Designing a minibinder against a DUF3168 protein

The target was a DUF3168 domain-containing protein from Sphingomonadaceae, possibly just one domain of it.

Target sequence: MARARHREIRRAALAELKADAPLLAIIPADSIFPQTVPANPAWPLVKTGVLSAVTPVRGACINGAESIFAVHGFTSGVRQGSQLIETAEDHASRIGDAIAVALDGKRLPLEGGGTVRIRWTGAQLLQDAQEAGGYHTVQNFRVRHLS

Starting minibinder, 67 residues: QRRRIRLSRAFRIALYDFFEALGFDLDIVSPVIEELSRRGFEPDPERNEEALLRLYERLERRRRRRQ

Structure prediction before any mutation:
Amino acid sequence: MARARHREIRRAALAELKADAPLLAIIPADSIFPQTVPANPAWPLVKTGVLSAVTPVRGACINGAESIFAVHGFTSGVRQGSQLIETAEDHASRIGDAIAVALDGKRLPLEGGGTVRIRWTGAQLLQDAQEAGGYHTVQNFRVRHLS
Amino acid sequence: QRRRIRLSRAFRIALYDFFEALGFDLDIVSPVIEELSRRGFEPDPERNEEALLRLYERLERRRRRRQ
Repeated sequence: MARARHREIRRAALAELKADAPLLAIIPADSIFPQTVPANPAWPLVKTGVLSAVTPVRGACINGAESIFAVHGFTSGVRQGSQLIETAEDHASRIGDAIAVALDGKRLPLEGGGTVRIRWTGAQLLQDAQEAGGYHTVQNFRVRHLS
Repeated sequence: QRRRIRLSRAFRIALYDFFEALGFDLDIVSPVIEELSRRGFEPDPERNEEALLRLYERLERRRRRRQ
């Protein structure tokens, strides 16, 4: 029987994000979180989102699943002292692009065996309602494992 | 009596998680945040699922009428 394996997929994706040099040039590894973030988290941050929409993948010797997975970035921009040197919109765009490149096309080993294949499927760039000038990037993926 | 509050970063993130888990387009979360800010409280999504869904539906109907 196919299982979603979401815990394993989330952990694999988080580890890959925390090890991606281009992403780490923008966001330190300590600001890349799993589902749960600190109570008053500093921005910018990246977090893994919810895995959902499980569809079985079946065939000859195939008993896997496919899910939807998102990764989020939040920022209020880049400042040097009091001066805004990069807007939140531009910064969120760079974070989003780095997230997409970090995961798109990857085949990651799962703790329980096998691999998950990750494909970028789209993005949103959202203005934050409560953070003056804050922006939120959402990078969407389809994740698939055959066992 | 009633005071507009700034919703915490952790609560706003939890709202995104809540609506994402239900498969909603996340661009509706900003209007929900603004309305909750006006009402002055942060309802725990796990304890207030029905109320949050009714709020979303009301706000979505208002948005469609303006378009």

The site combined target strands, bearing K47, H72, F74 and V138, with loops bearing P41, W43, V50 and the acidic stretch from D128 to E131. The binder met it mainly through helix 1, the flanking loops and helix 2. All structures and effects described here are a model's predictions, plausible but untested by experiment.

Each variant was built from the current lead, initially the starting design, and compared with it. Mutations always refer to the binder.

1. The first variant combined I5V, R12Y, E20L and L26K. R12 had formed salt bridges with target D128 and E131, and E20 hydrogen bonds with target H72 and the V50 backbone. L26 had rested on target V138, while I5 grazed target Q130. Predicted binding was much weaker. The variant could not be placed reliably, perhaps because tyrosine and leucine could not replace the charged side chains.

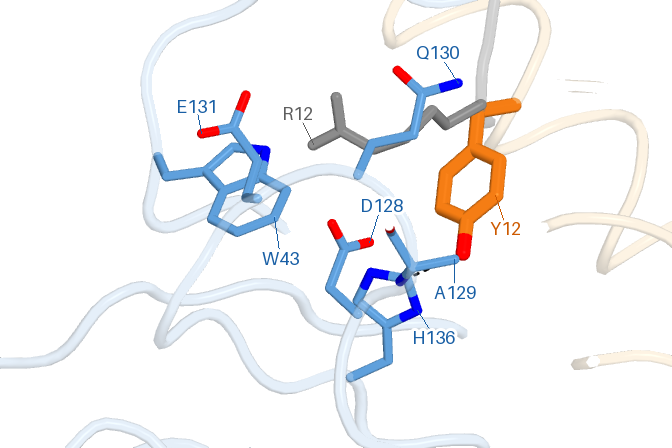
R12Y beside target D128, Q130 and E131, with the old side chain in gray, the new one in orange and target residues in blue. Here and below, any dashes link polar atoms that lie close in one sampled model; the text goes by what most predictions agree on, which may be fewer bonds.

2. R6L and R9Q replaced arginines that had both paired with target E131. R9 had also lain against target P41 and W43 and hydrogen-bonded to the P41 backbone. The calculation strongly disfavored this variant. Its binding mode was uncertain, but losing positive charge beside an acidic loop was a plausible cause.

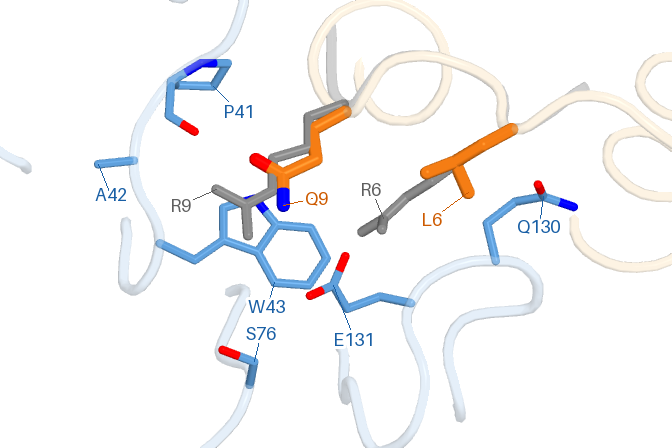
R9Q and R6L with target P41, W43 and E131.

3. R12L and D17V changed salt-bridging residues: R12 had paired with target D128 and E131, and D17 with target K47. The variant underperformed in silico. No dependable pose emerged, possibly because hydrocarbon side chains left those target charges without partners.

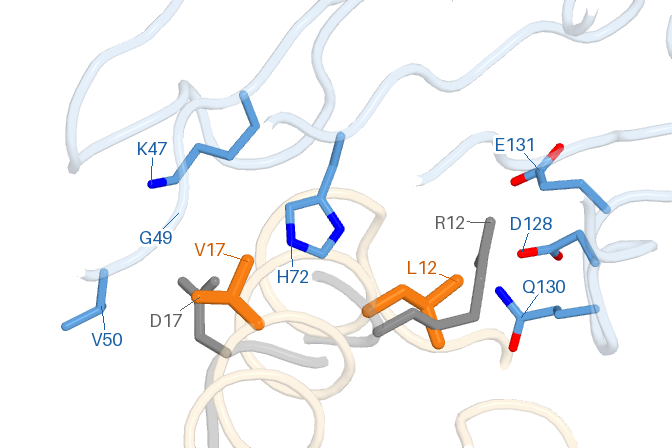
D17V and R12L with target K47, D128 and E131.

4. Next came R6H and E20L, where R6 had paired with target E131 and E20 had bonded to target V50 and H72. Predicted binding was weaker. H6 hydrogen-bonded to the backbone of target Q130, but L20 only brushed the strands. Binder D17 gained a bond to target H72, while binder D25 lost its bond to target Q124. Leucine probably gave up polar interactions for little packing in return.

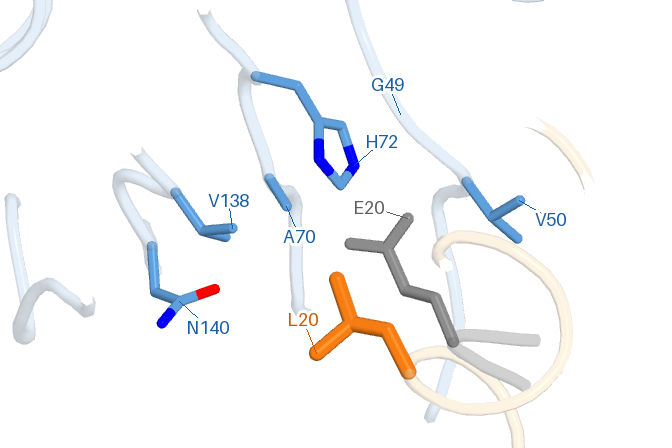
E20L with target V50, A70 and H72.

5. R9F and R12L put hydrophobic residues where R9 had met target P41, W43 and E131, and R12 target D128, Q130 and E131. This pair underperformed by a wide margin in silico. The complex was too uncertain to interpret, though bulk apparently could not substitute for charge.

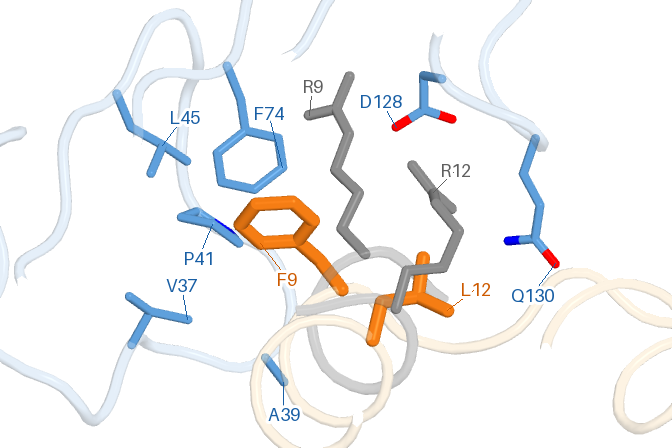
R9F and R12L with target P41, F74 and D128.

6. R6F and R9V again replaced arginines that had shared target E131. The variant was heavily disfavored by the calculation, so the starting design remained the current lead. No reliable placement was found. Valine presumably lacked both the charge and the reach of R9.

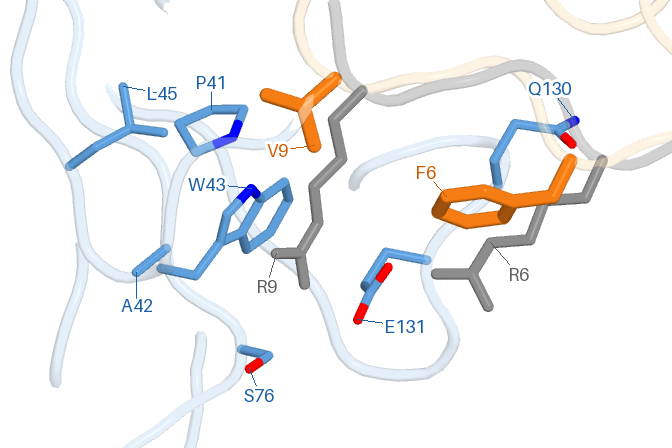
R9V and R6F with target P41, W43 and E131.

7. E20K reversed the charge of the residue bonded to target V50 and H72, and D27T altered one that skimmed target Q124 and L126. The variant outperformed the start in silico and became the current lead. K20 lay along target A70 and H72 and hydrogen-bonded to target N140, while T27 stayed peripheral. Binder D17 took over the bond to the target V50 backbone, and binder I13 reached target L45. Lysine may have suited this surface by combining a long stem with a polar tip.

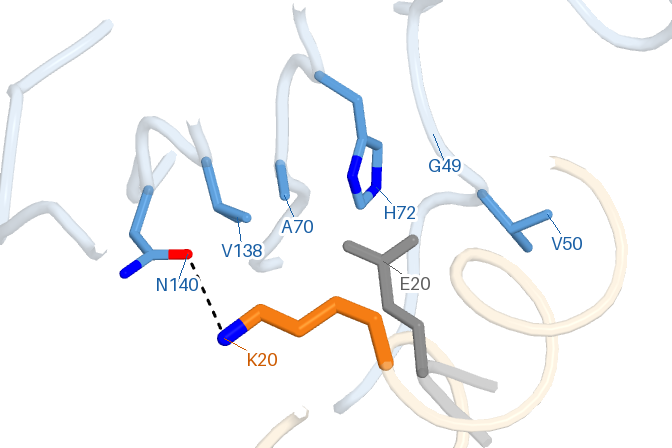
E20K with target A70, H72 and N140.

8. D44P, in a loop, and L53I, in helix 3, changed residues with no persistent target contact. Predicted binding was stronger, and both mutations were carried forward. The new residues also stayed off the target, so contacts did not explain the gain. Proline may have stiffened the loop.

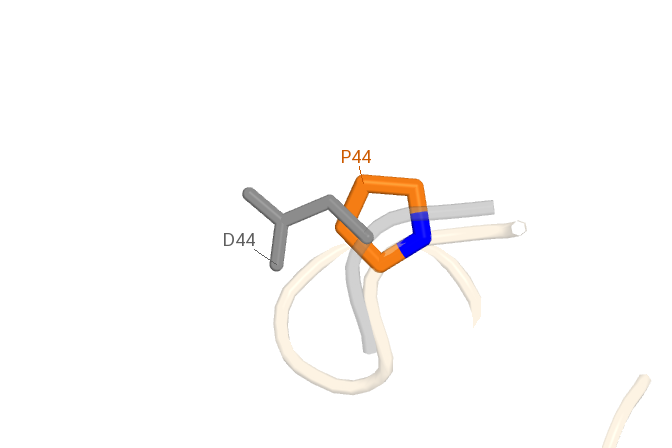
D44P, with no target residue near enough to draw.

9. I13K and I33L were made together. I13 had nestled among target V37, L45, K47 and F74, and I33 against target A129 and Q130. The calculation disfavored the pair by a large margin and gave no trustworthy pose. The likelier cause was placing a positive charge in a mostly hydrophobic patch beside target K47.

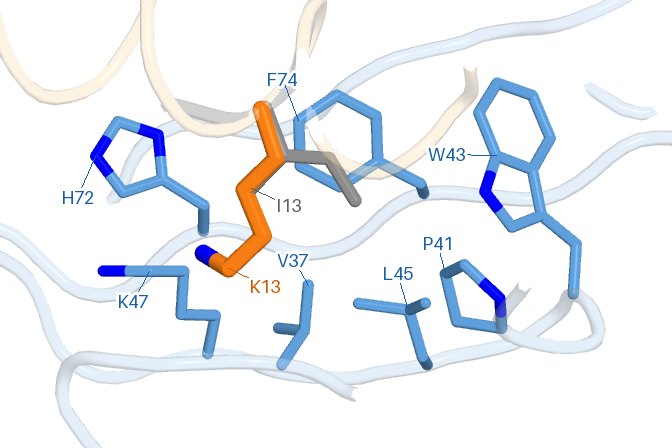
I13K laid onto the earlier design's pose, with target V37, L45, K47 and F74.

10. In L7F and D17A, the leucine had touched target Q130 and bonded to it through the backbone, and the aspartate had engaged target K47, G49 and V50. Predicted binding fell sharply. The new contacts could not be determined, but the missing salt bridge to target K47, or crowding by phenylalanine, may have been responsible.

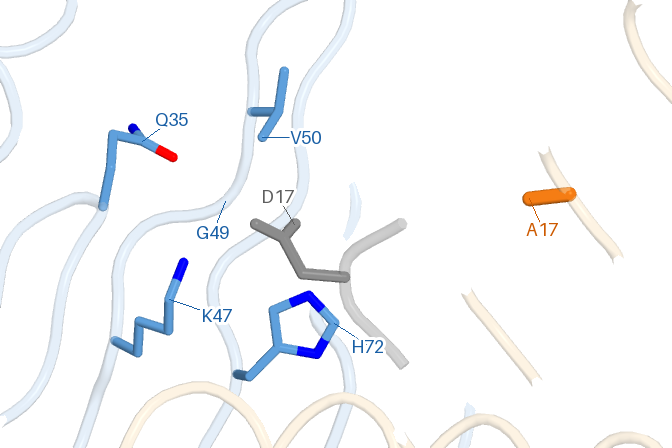
D17A laid onto the earlier design's pose, with target K47, G49 and V50.

11. This variant carried K20E, F24K, T27S and S30P. K20 had contacted target A70, H72, V138 and N140, T27 and S30 had only skimmed the target, and F24 had no lasting contact. The calculation favored the combination, making it the current lead. E20 hydrogen-bonded to target H72 and the V50 and A70 backbones, while the other new residues made little or no contact. Binder Y16 reached target L126, and binder D25 regained target Q124. These gains may have outweighed losses elsewhere, including the contact of binder I13 with target L45.

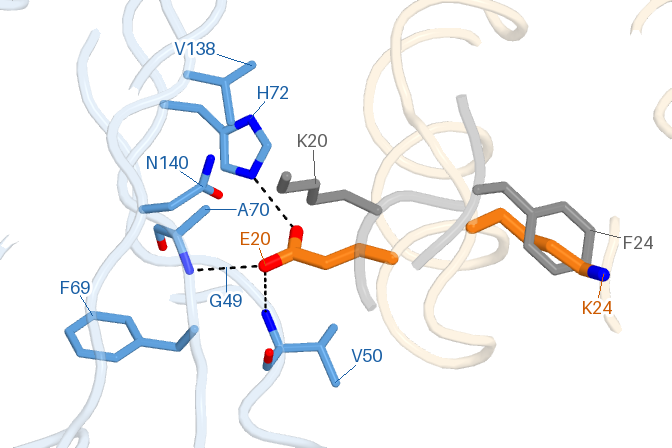
K20E and F24K with target V50, A70 and H72.

12. D17L, E20S, D25N and L26Y changed residues whose target partners had included K47, H72, Q124 and V138, respectively. The variant greatly underperformed in silico. Y26 spread across target H72, Q124, L126 and V138, but L17 touched target K47 without a salt bridge, and S20 and N25 made only glancing contact. Extra packing apparently could not repay the lost polar interactions.

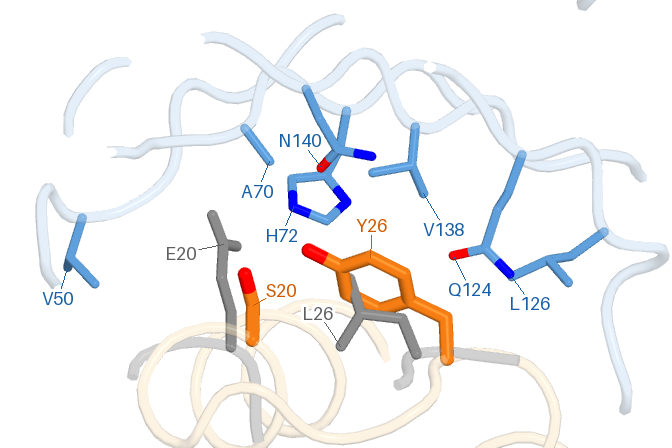
L26Y and E20S with target H72, Q124, L126 and V138.

13. Among the positions changed by K24L, P30G, P44D and R62A, only P30 had lightly touched the target, at L126 and Q127. Predicted binding was far weaker. G30 grazed target A129, and binder L7, Y16 and E20 each lost some packing. Direct contacts at the mutated positions explained little, but removing both prolines may have loosened the binder.

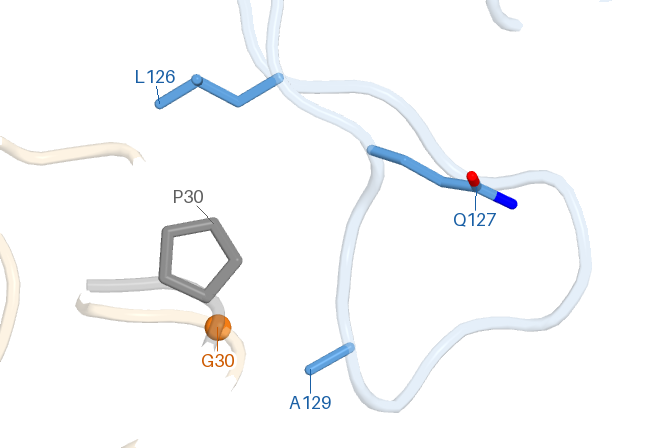
P30G with target L126, Q127 and A129.

14. R12T replaced the partner of target D128 and E131, and P30Q the proline near target L126 and Q127. The result was strongly disfavored by the calculation. Q30 hydrogen-bonded to the backbones of target Q127 and A129, yet T12 scarcely reached target Q130, and binder E34 and S37 lost their bonds to it. The lost salt bridges, and perhaps the lost proline, probably mattered more than the new bonds.

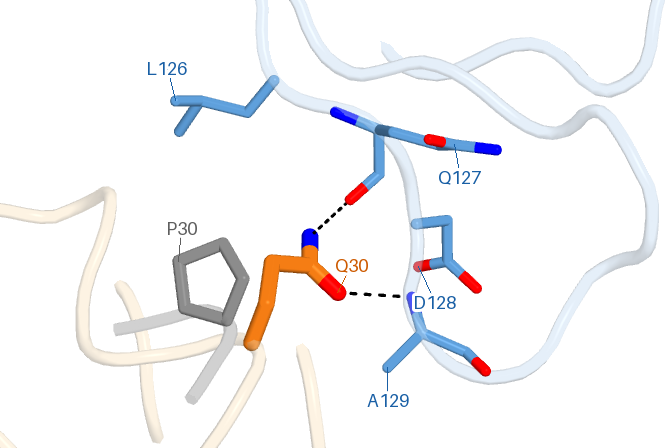
P30Q with target Q127, D128 and A129.

15. R9N, A10L, I13A and A21L reshaped helix 1 where it had touched target W43, A39, F74 and V50, respectively, among others. In silico, the variant fell far short of the current lead. Its position on the target was unresolved. Shrinking large residues while enlarging small ones likely spoiled the fit.

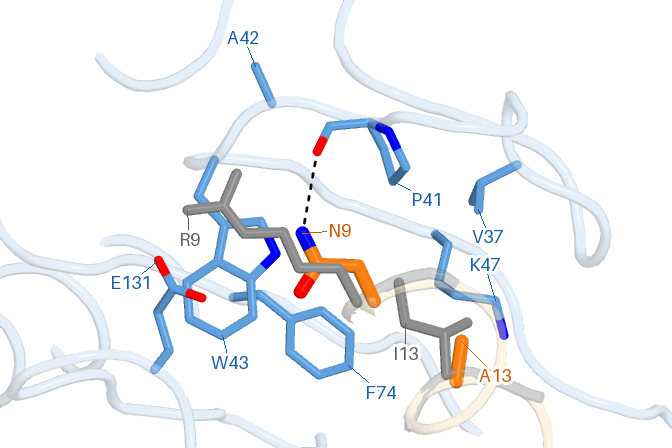
R9N and I13A with target V37, W43, F74 and E131.

16. R9E and E34R were both charge reversals. R9 had paired with target E131, and E34 had contacted target A129 and bonded to target Q130. Much weaker binding was predicted. E9 still lay against target P41 and W43 but faced the like charge of target E131, which also lost its salt bridge to binder R12. R34 kept only the contact with target A129. Repulsion at position 9 was the likely main cause.

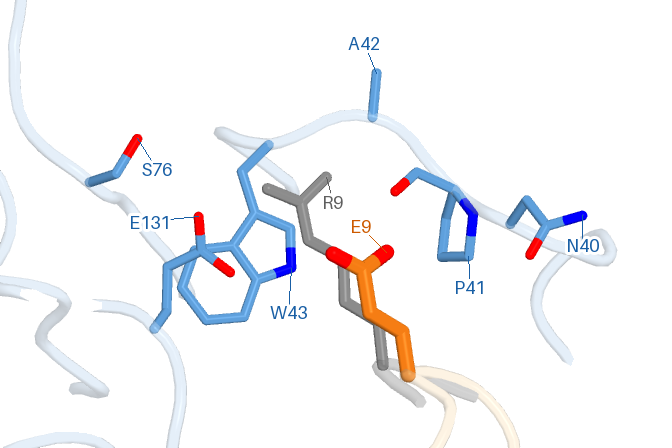
R9E with target P41, W43 and E131.

The best design overall was variant 11, which far outperformed the start in silico and had a confidently modelled interface. Its net mutations were F24K, D27S, S30P, D44P and L53I.

Final sequence: QRRRIRLSRAFRIALYDFFEALGKDLSIVPPVIEELSRRGFEPPPERNEEALIRLYERLERRRRRRQ

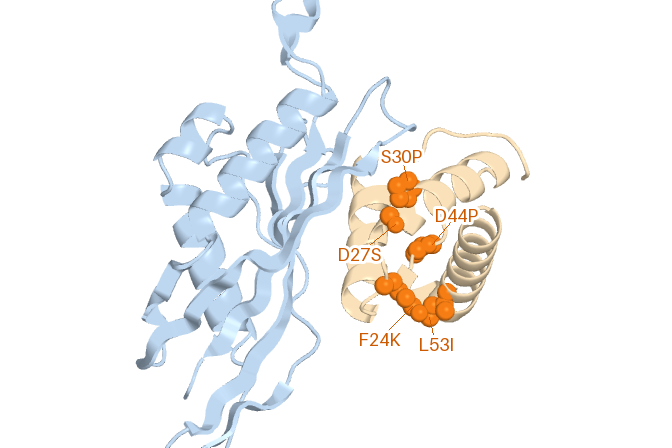
The final complex, with the target in pale blue, the binder in pale orange and side chains that differ from the start as orange spheres.

Because every variant combined mutations, preferences at single positions remained inferences. The predictions favored an interface carried by binder helix 1: arginines at 9 and 12 facing the target's acidic loop, hydrophobic I13 and aromatic Y16 against target F74, and acidic D17 opposite target K47. Every lead kept small alanines at 10 and 21, along with R6 and L7 beside the acidic loop and D25 and L26 near the strands. Position 20 appeared to need a long side chain with a polar tip, either glutamate or lysine.

The predictions disfavored variants that traded salt bridges for hydrophobic contact, charged or shrank position 13, or placed an acid beside target E131. The net gains came from positions with little or no target contact, suggesting that this target rewarded keeping the charged binding face intact while adjusting the scaffold around it, as with the prolines at 30 and 44.